# Side-chain edits at the interface of a nanobody and a putative endonuclease

The site on this putative endonuclease from Flavobacteriaceae posed a problem of mixed chemistry. Its strands carried aromatic rings beside a glutamate, its helices placed alanines near long polar side chains, and a loop added charges and hydroxyl groups. A binder had to cover the nonpolar patches without depriving the polar groups of water or other partners.

Target sequence (possibly one domain of the protein): MPYVYILSNPRRTTLYINFTQDIDTCLAAHRAGTESPFTKKYILVHLIYFEPFEKIETAQARARQLKNWHRAWKWNLIMAANPKLRALSTTDAEPSSASQPYTL

Starting nanobody (VHH) sequence: EVQLAESGGGLVEPGGSLRLSCAASGRISDFNYVGWGRQAPGKQRELVATITSSGLRLYVDSVKGRFTISRDNAKNTVYLQMNSLKPEDTAVYYCNALKTLGLSGVIHSWGQGTQVTVSS

Backbone model:
């Protein structure tokens, strides 16, 4: 699924805006320092905002639009949804349902 | 134009559980994501959990492993299962929904809230 996403550094002074077809893989690559030299250099690894899309072309156009916004407007967009700028993440654990044989 | 109505709040002991429900007047599958926020007295509203139209679930760190967001599109309802509740979880909990309008921006809709109180 396509997403527009916004990353920030721990001090919340810098924004990185981009789009992806696979947000889980993309976020993991940013955390590993393998997706972007810019996000690696400035430690932009905290997801603070996202928008899902049906089409990658719309996500790309939206990301370009947001990059061109005034800095204050970007922060206002994020804080309307996430006022405390909390980092969002998935849970890592999924229970395995692979056979647990009956053994009593 | 979507109306959101929360229920399931109440008073619970520390370590207890509650399940919040959010009924929507529109189809929740039409929103890009739905979720939950909360507001303690005298504090800003904060995000708690979201679930996207594709089923991706995202949480803030303070609730990971304790809270589970889910949805039932047939019942047009979003749930928040809250386990291992702490006094710090005391807040009004709001259901929310986000719809992107492509390049025209986004619409956030919020419910009226349901009170959750965790105290002995």
């Amino acid at each position: 699924m396509p997403y527009v996403y916004i990353l920030s550094n721990p001090r919340r002074t810098t924004l990185y805006i981009n789009f992806t077809q696979d947000i889980d893989t993309c976020l993991a690559a940013h955390r590993a320092g393998t997706e972007s030299p810019f996000t690696k250099k400035y430690i932009l690894v905290h997801l603070i905002y996202f928008e899902p899309f049906e089409k990658i072309e719309t996500a790309q156009a939206r990301a370009r639009q947001l990059k061109n916004w005034h800095r204050a407007w970007k922060w206002n967009l994020i804080m309307a949804a996430n006022p405390k700028l909390r980092a969002l993440s998935t849970t890592d654990a999924e229970p395995s349902s692979a056979s647990q044989p009956y053994t009593l | 134009e979507v109306q959101l109505a929360e229920s399931g709040g109440g008073l619970v002991e520390p370590g207890g559980s509650l399940r919040l429900s959010c009924a929507a007047s529109g189809r929740i599958s039409d929103f890009n994501y739905v979720g939950w926020g909360r507001q303690a007295p005298g504090k800003q509203r904060e995000l708690v959990a979201t679930i996207t139209s594709s089923g991706l679930r995202l949480y803030v760190d303070s609730v990971k492993g304790r809270f589970t967001i889910s949805r039932d599109n047939a019942k047009n309802t979003v749930y928040l299962q809250m386990n291992s509740l702490k006094p710090e979880d005391t807040a009004v909990y709001y259901c929310n929904a986000l719809k992107t309008l492509g390049l025209s921006g986004v619409i956030h809709s919020w419910g009226q809230g349901t009170q959750v109180t965790v105290s002995s």

All structures and outcomes described here were predicted by a model, and none was measured. Residues were numbered sequentially along each chain, without an antibody numbering scheme. Every edit was made in the nanobody, and each mutant was compared with the parent sequence, meaning the best design up to that point.

## Y33E

Y33E produced a large predicted loss. In CDR1, the tyrosine had rested against target F50 and P52, whereas the mutant could not be placed reliably on the target. Exchanging an aromatic ring for a carboxylate probably removed useful packing and brought a charge to a nonpolar patch.

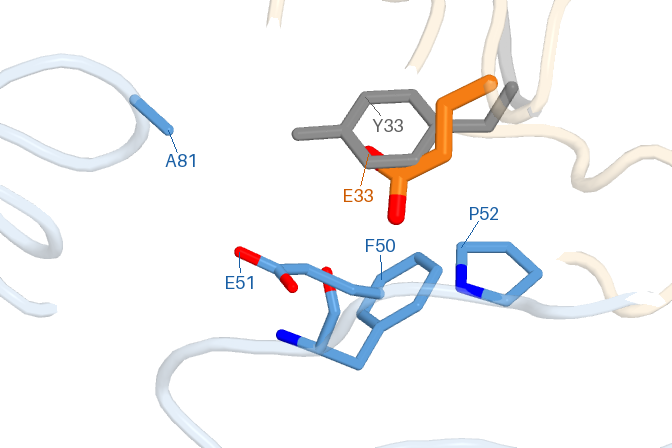
Y33E laid onto the parent's pose near target F50, E51, P52 and A81, with the old side chain gray, the new one orange and target residues blue. These views use one predicted model apiece and draw its polar contacts as dashes; a bond that most other predictions lack is treated as absent in the text.

## T50V

The T50V mutant ranked higher and became the parent sequence. The CDR2 threonine had only grazed target F50, while valine packed against it. The two side chains have nearly the same shape, so the gain plausibly came from offering the phenyl ring a methyl group in place of a hydroxyl.

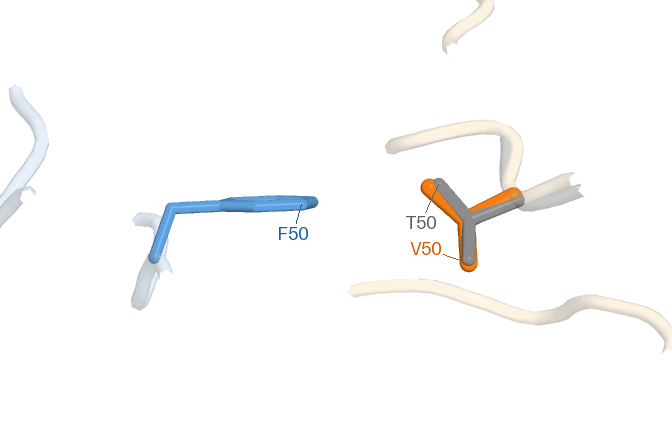
T50V beside target F50.

## G102P

G102P was far inferior by the score. This CDR3 glycine had lightly touched target F53, T58 and R62, and with proline the model found no dependable binding arrangement. Proline adds bulk and restricts the backbone, either of which could have disturbed a loop lying so close to the target.

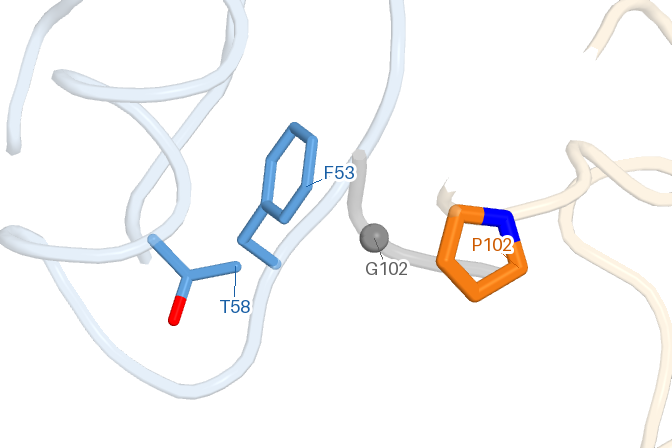
G102P near target F53 and T58.

## L58N

With L58N, the design ranked far lower. The CDR2 leucine had packed against target F50, L88, S89 and T90, bridging a strand and the loop. The asparagine mutant had no trustworthy pose. Although similar in size, its amide was probably too polar to sit between the target's phenylalanine and leucine.

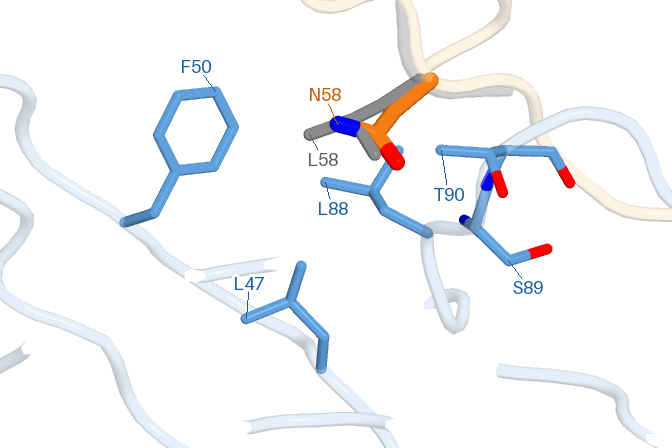
L58N laid onto the parent's pose among target L47, F50, L88, S89 and T90.

## T52S+G102F

A large predicted loss followed T52S+G102F, and the position of the nanobody became uncertain. T52 in CDR2 had hydrogen-bonded to target Y3 and packed against target Y3 and F50. Serine kept a hydroxyl but gave up a methyl group, while phenylalanine put a large ring at the CDR3 glycine. The two effects could not be separated, although G102P had already suggested that position 102 was sensitive.

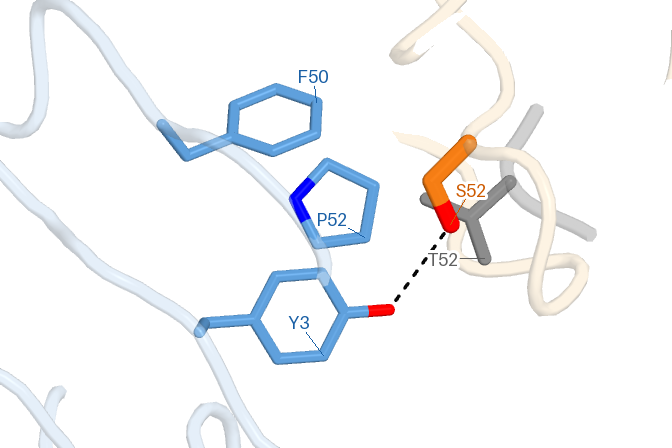
T52S near target Y3, F50 and P52.

## V106T

V106T ranked lower than the parent sequence. The CDR3 valine had packed against target E51, whereas threonine merely brushed target Y49, E51, R62 and L77. Despite its polar neighbours, this position appeared to favor nonpolar contact, perhaps because the new hydroxyl found no steady hydrogen-bond partner.

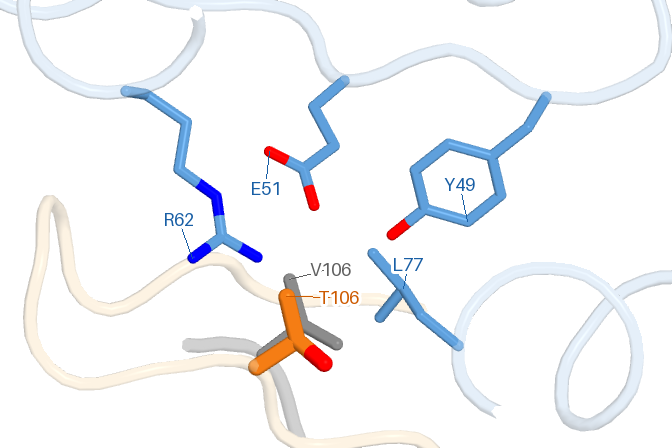
V106T among target Y49, E51, R62 and L77.

## G102L

The G102L mutant was markedly inferior by the score. Leucine packed against target T58, which glycine had only skimmed, but elsewhere in CDR3, L103 lost its packing on target Q65 and V106 its packing on target E51. The added side chain seemed to displace the loop. Together with the proline and phenylalanine mutants, this suggested a need for glycine's small size or backbone freedom.

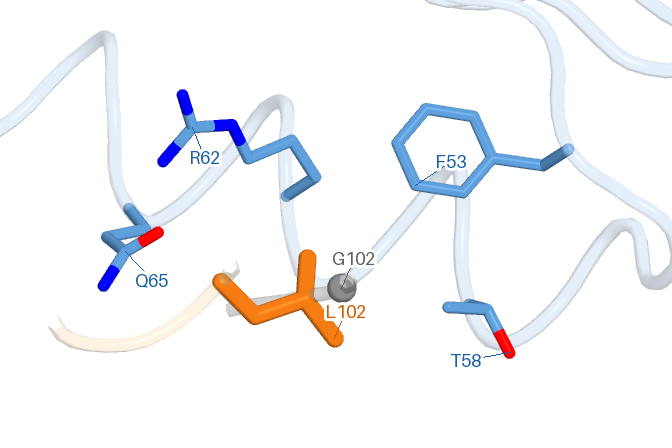
G102L near target F53, T58, R62 and Q65.

## S53K

S53K left the ranking essentially unchanged and was not carried forward. The CDR2 serine had scarcely reached target M1; lysine packed against it and formed a salt bridge with target E54. The cost of ordering and partly dehydrating a flexible, charged side chain may have offset these additions.

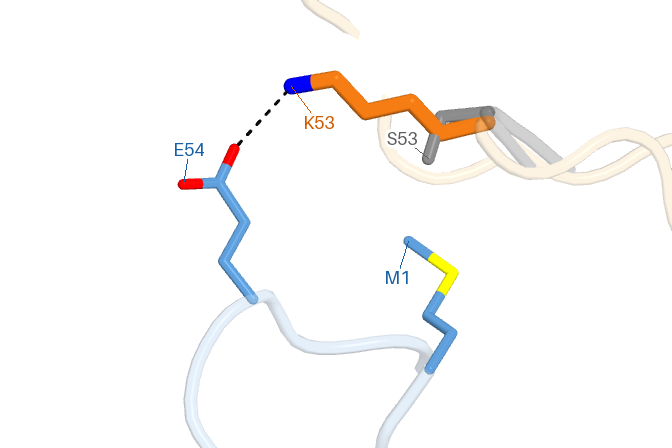
S53K beside target M1 and E54.

## Y59H+T100I

Y59H+T100I gave a predicted loss. In CDR2, histidine preserved the tyrosine's backbone hydrogen bond with target S89 and its packing on target T91. In CDR3, isoleucine turned the threonine's faint contacts with target E51, P52 and F53 into packing.

Contacts along the target loop also shifted. Nanobody R57 gained a backbone hydrogen bond with target T91, and nanobody D61 bonded to target S89. However, nanobody L58 lost its packing on target S89, and nanobody K64 lost its hydrogen bonds to target S89 and the backbone of target T90. This rearrangement may have outweighed the new packing, but neither edit was tested alone.

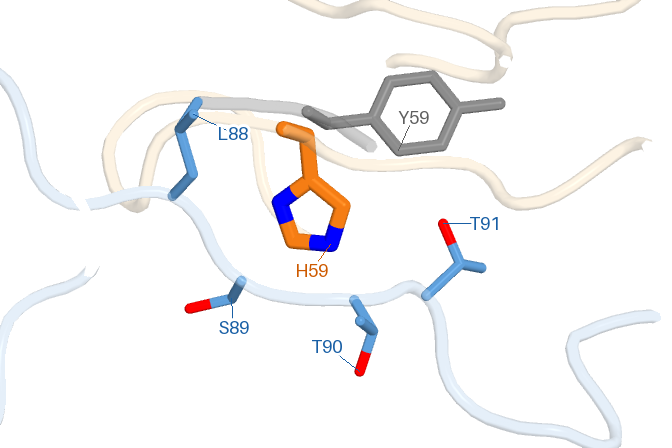
Y59H beside target L88, S89, T90 and T91.

## N32S

N32S was superior by the score and joined T50V in the parent sequence. The CDR1 asparagine had packed against target P52 and hydrogen-bonded to its backbone, while serine retained only the packing. The contacts did not explain the gain, though a shorter side chain may have fitted more easily.

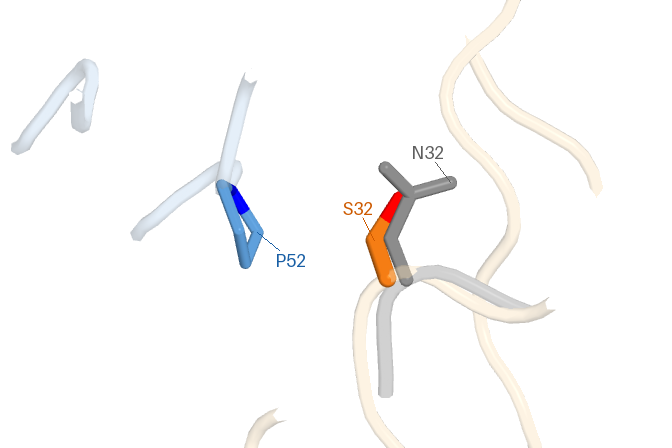
N32S beside target P52.

## F31L+H108F

The F31L+H108F mutant ranked higher, and both edits were carried forward. Position 31 in CDR1 made no lasting contact with the target as either residue. In CDR3, histidine had packed against target A81, whereas phenylalanine covered both target A80 and A81. Framework Q44 also gained packing on target P83. A nonpolar ring plausibly suited the alanine methyl groups better than imidazole did, but an indirect contribution from F31L could not be excluded.

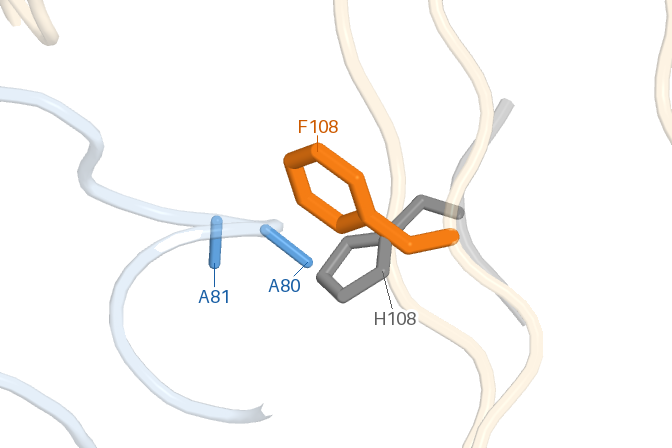
H108F beside target A80 and A81.

## S32G

S32G scored about level with the parent sequence, which kept its serine. Packing against target P52 dwindled to a light touch with glycine. That contact therefore seemed to contribute little, consistent with the earlier removal of the asparagine hydrogen bond at no predicted cost.

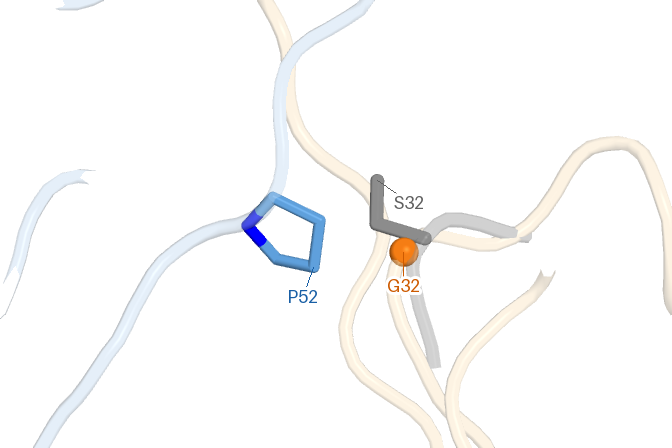
S32G beside target P52.

## F108G

F108G caused a large predicted loss. Glycine kept none of the ring's steady contact with target A80 and A81, and framework L47 also lost its packing on target A81. The phenylalanine thus appeared to support a shared hydrophobic patch at the helix end, although glycine may also have loosened CDR3.

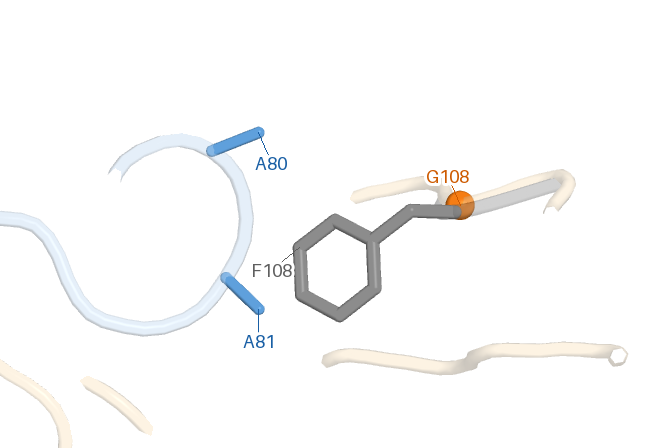
F108G beside target A80 and A81.

## L58I+F108L

L58I+F108L was inferior by the score. Isoleucine still packed against target F50, L88 and T90 but no longer against target S89, and leucine at position 108 still reached target A80 and A81. Nanobody Q44 lost its contact with target P83, while nanobody L56 moved from target Y3 to target T90. Both edits preserved hydrophobic character, so shape probably mattered, though the loss could not be assigned to either one.

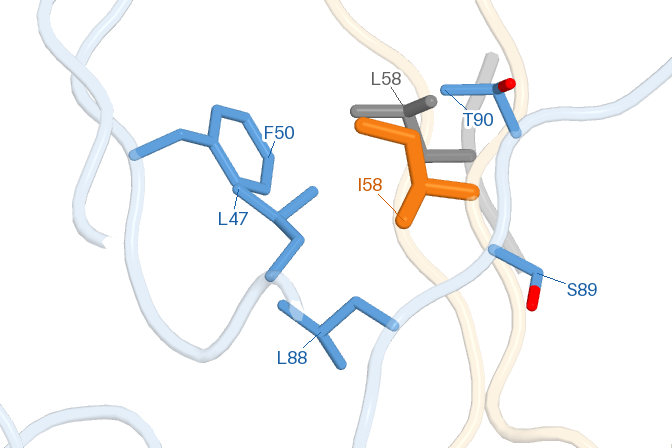
L58I among target L47, F50, L88, S89 and T90.

## L56K+L98Y

The design bearing L56K+L98Y ranked lower. In CDR2, leucine had packed against target Y3, whereas lysine lay against target I23 and formed a salt bridge with target D24. In CDR3, leucine had only grazed target Y49 and P52, whereas tyrosine packed against and hydrogen-bonded to target Y49 and E51.

Meanwhile, nanobody L47 lost its packing on target A81, nanobody L58 its packing on target T90, and nanobody T52 its hydrogen bond to target Y3. The new polar contacts seemed to come at the expense of the existing fit, with each edit's share unresolved.

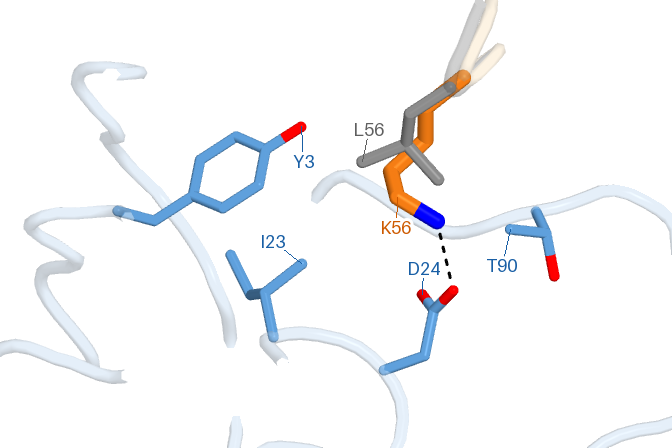
L56K near target Y3, I23, D24 and T90.

## G105Q

G105Q ranked far below the parent sequence. The CDR3 glycine had just touched target R62, and glutamine made no persistent target contact. Nearby, nanobody L103 lost both its packing and its backbone hydrogen bond with target Q65. As at position 102, glycine probably allowed a loop shape that held L103 against the helix.

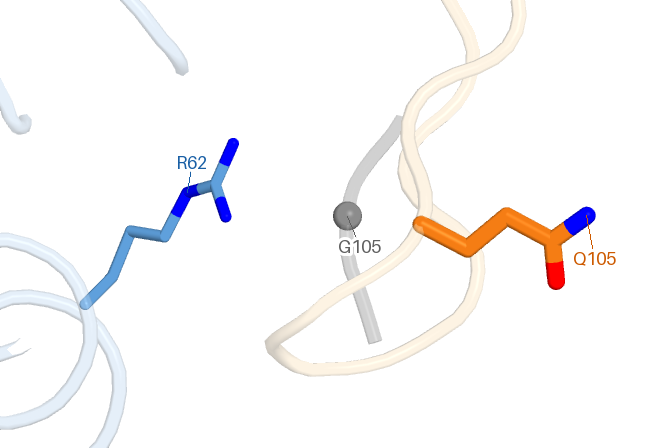
G105Q near target R62.

## S54T

S54T brought no appreciable predicted change and was not retained. Both residues at this CDR2 position packed against target M1, so the extra methyl group offered no evident benefit. Nanobody T52 lost its hydrogen bond to target Y3, suggesting that this bond was not essential.

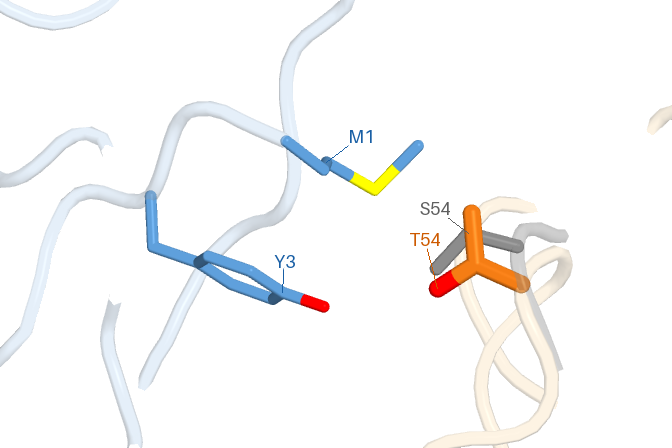
S54T near target M1 and Y3.

## The resulting design

The best design carried F31L+N32S+T50V+H108F. It ranked far higher than the starting nanobody, and its interface was predicted with confidence.

Final sequence: EVQLAESGGGLVEPGGSLRLSCAASGRISDLSYVGWGRQAPGKQRELVAVITSSGLRLYVDSVKGRFTISRDNAKNTVYLQMNSLKPEDTAVYYCNALKTLGLSGVIFSWGQGTQVTVSS

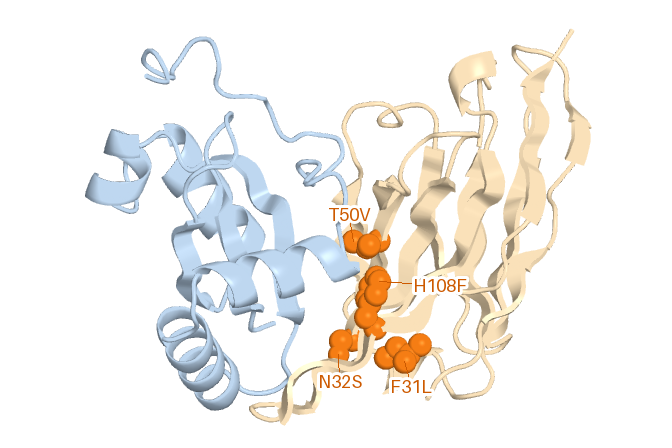
The final complex, with the target pale blue, the nanobody pale orange and the side chains that differ from the start shown as orange spheres.

## What the predictions favored

The predictions favored nonpolar side chains around target F50: tyrosine at nanobody position 33, valine at 50 and leucine at 58. In CDR3, they favored valine at 106 against target E51 and phenylalanine at 108 over target A80 and A81. Glycines at nanobody positions 102 and 105 appeared to keep L103 seated on target A61, R62 and Q65. Serine or glycine sufficed at nanobody position 32, and positions 53 and 54 tolerated the edits tried.

The target loop was held in the model by nanobody L47 packing on target L88, a salt bridge from nanobody E46 to target R86, and hydrogen bonds from the nanobody's Y59 backbone and K64 to target S89. These contacts were not tested by single edits.

The changes to avoid, by these predictions, were charged or more polar residues at nanobody positions 33, 58 and 106, removal of the side chain at 108, and replacement of the glycines at 102 and 105. Added salt bridges and hydrogen bonds gave no predicted gain in the mutants that acquired them, whereas preserving close nonpolar packing and the shape of CDR3 was favored.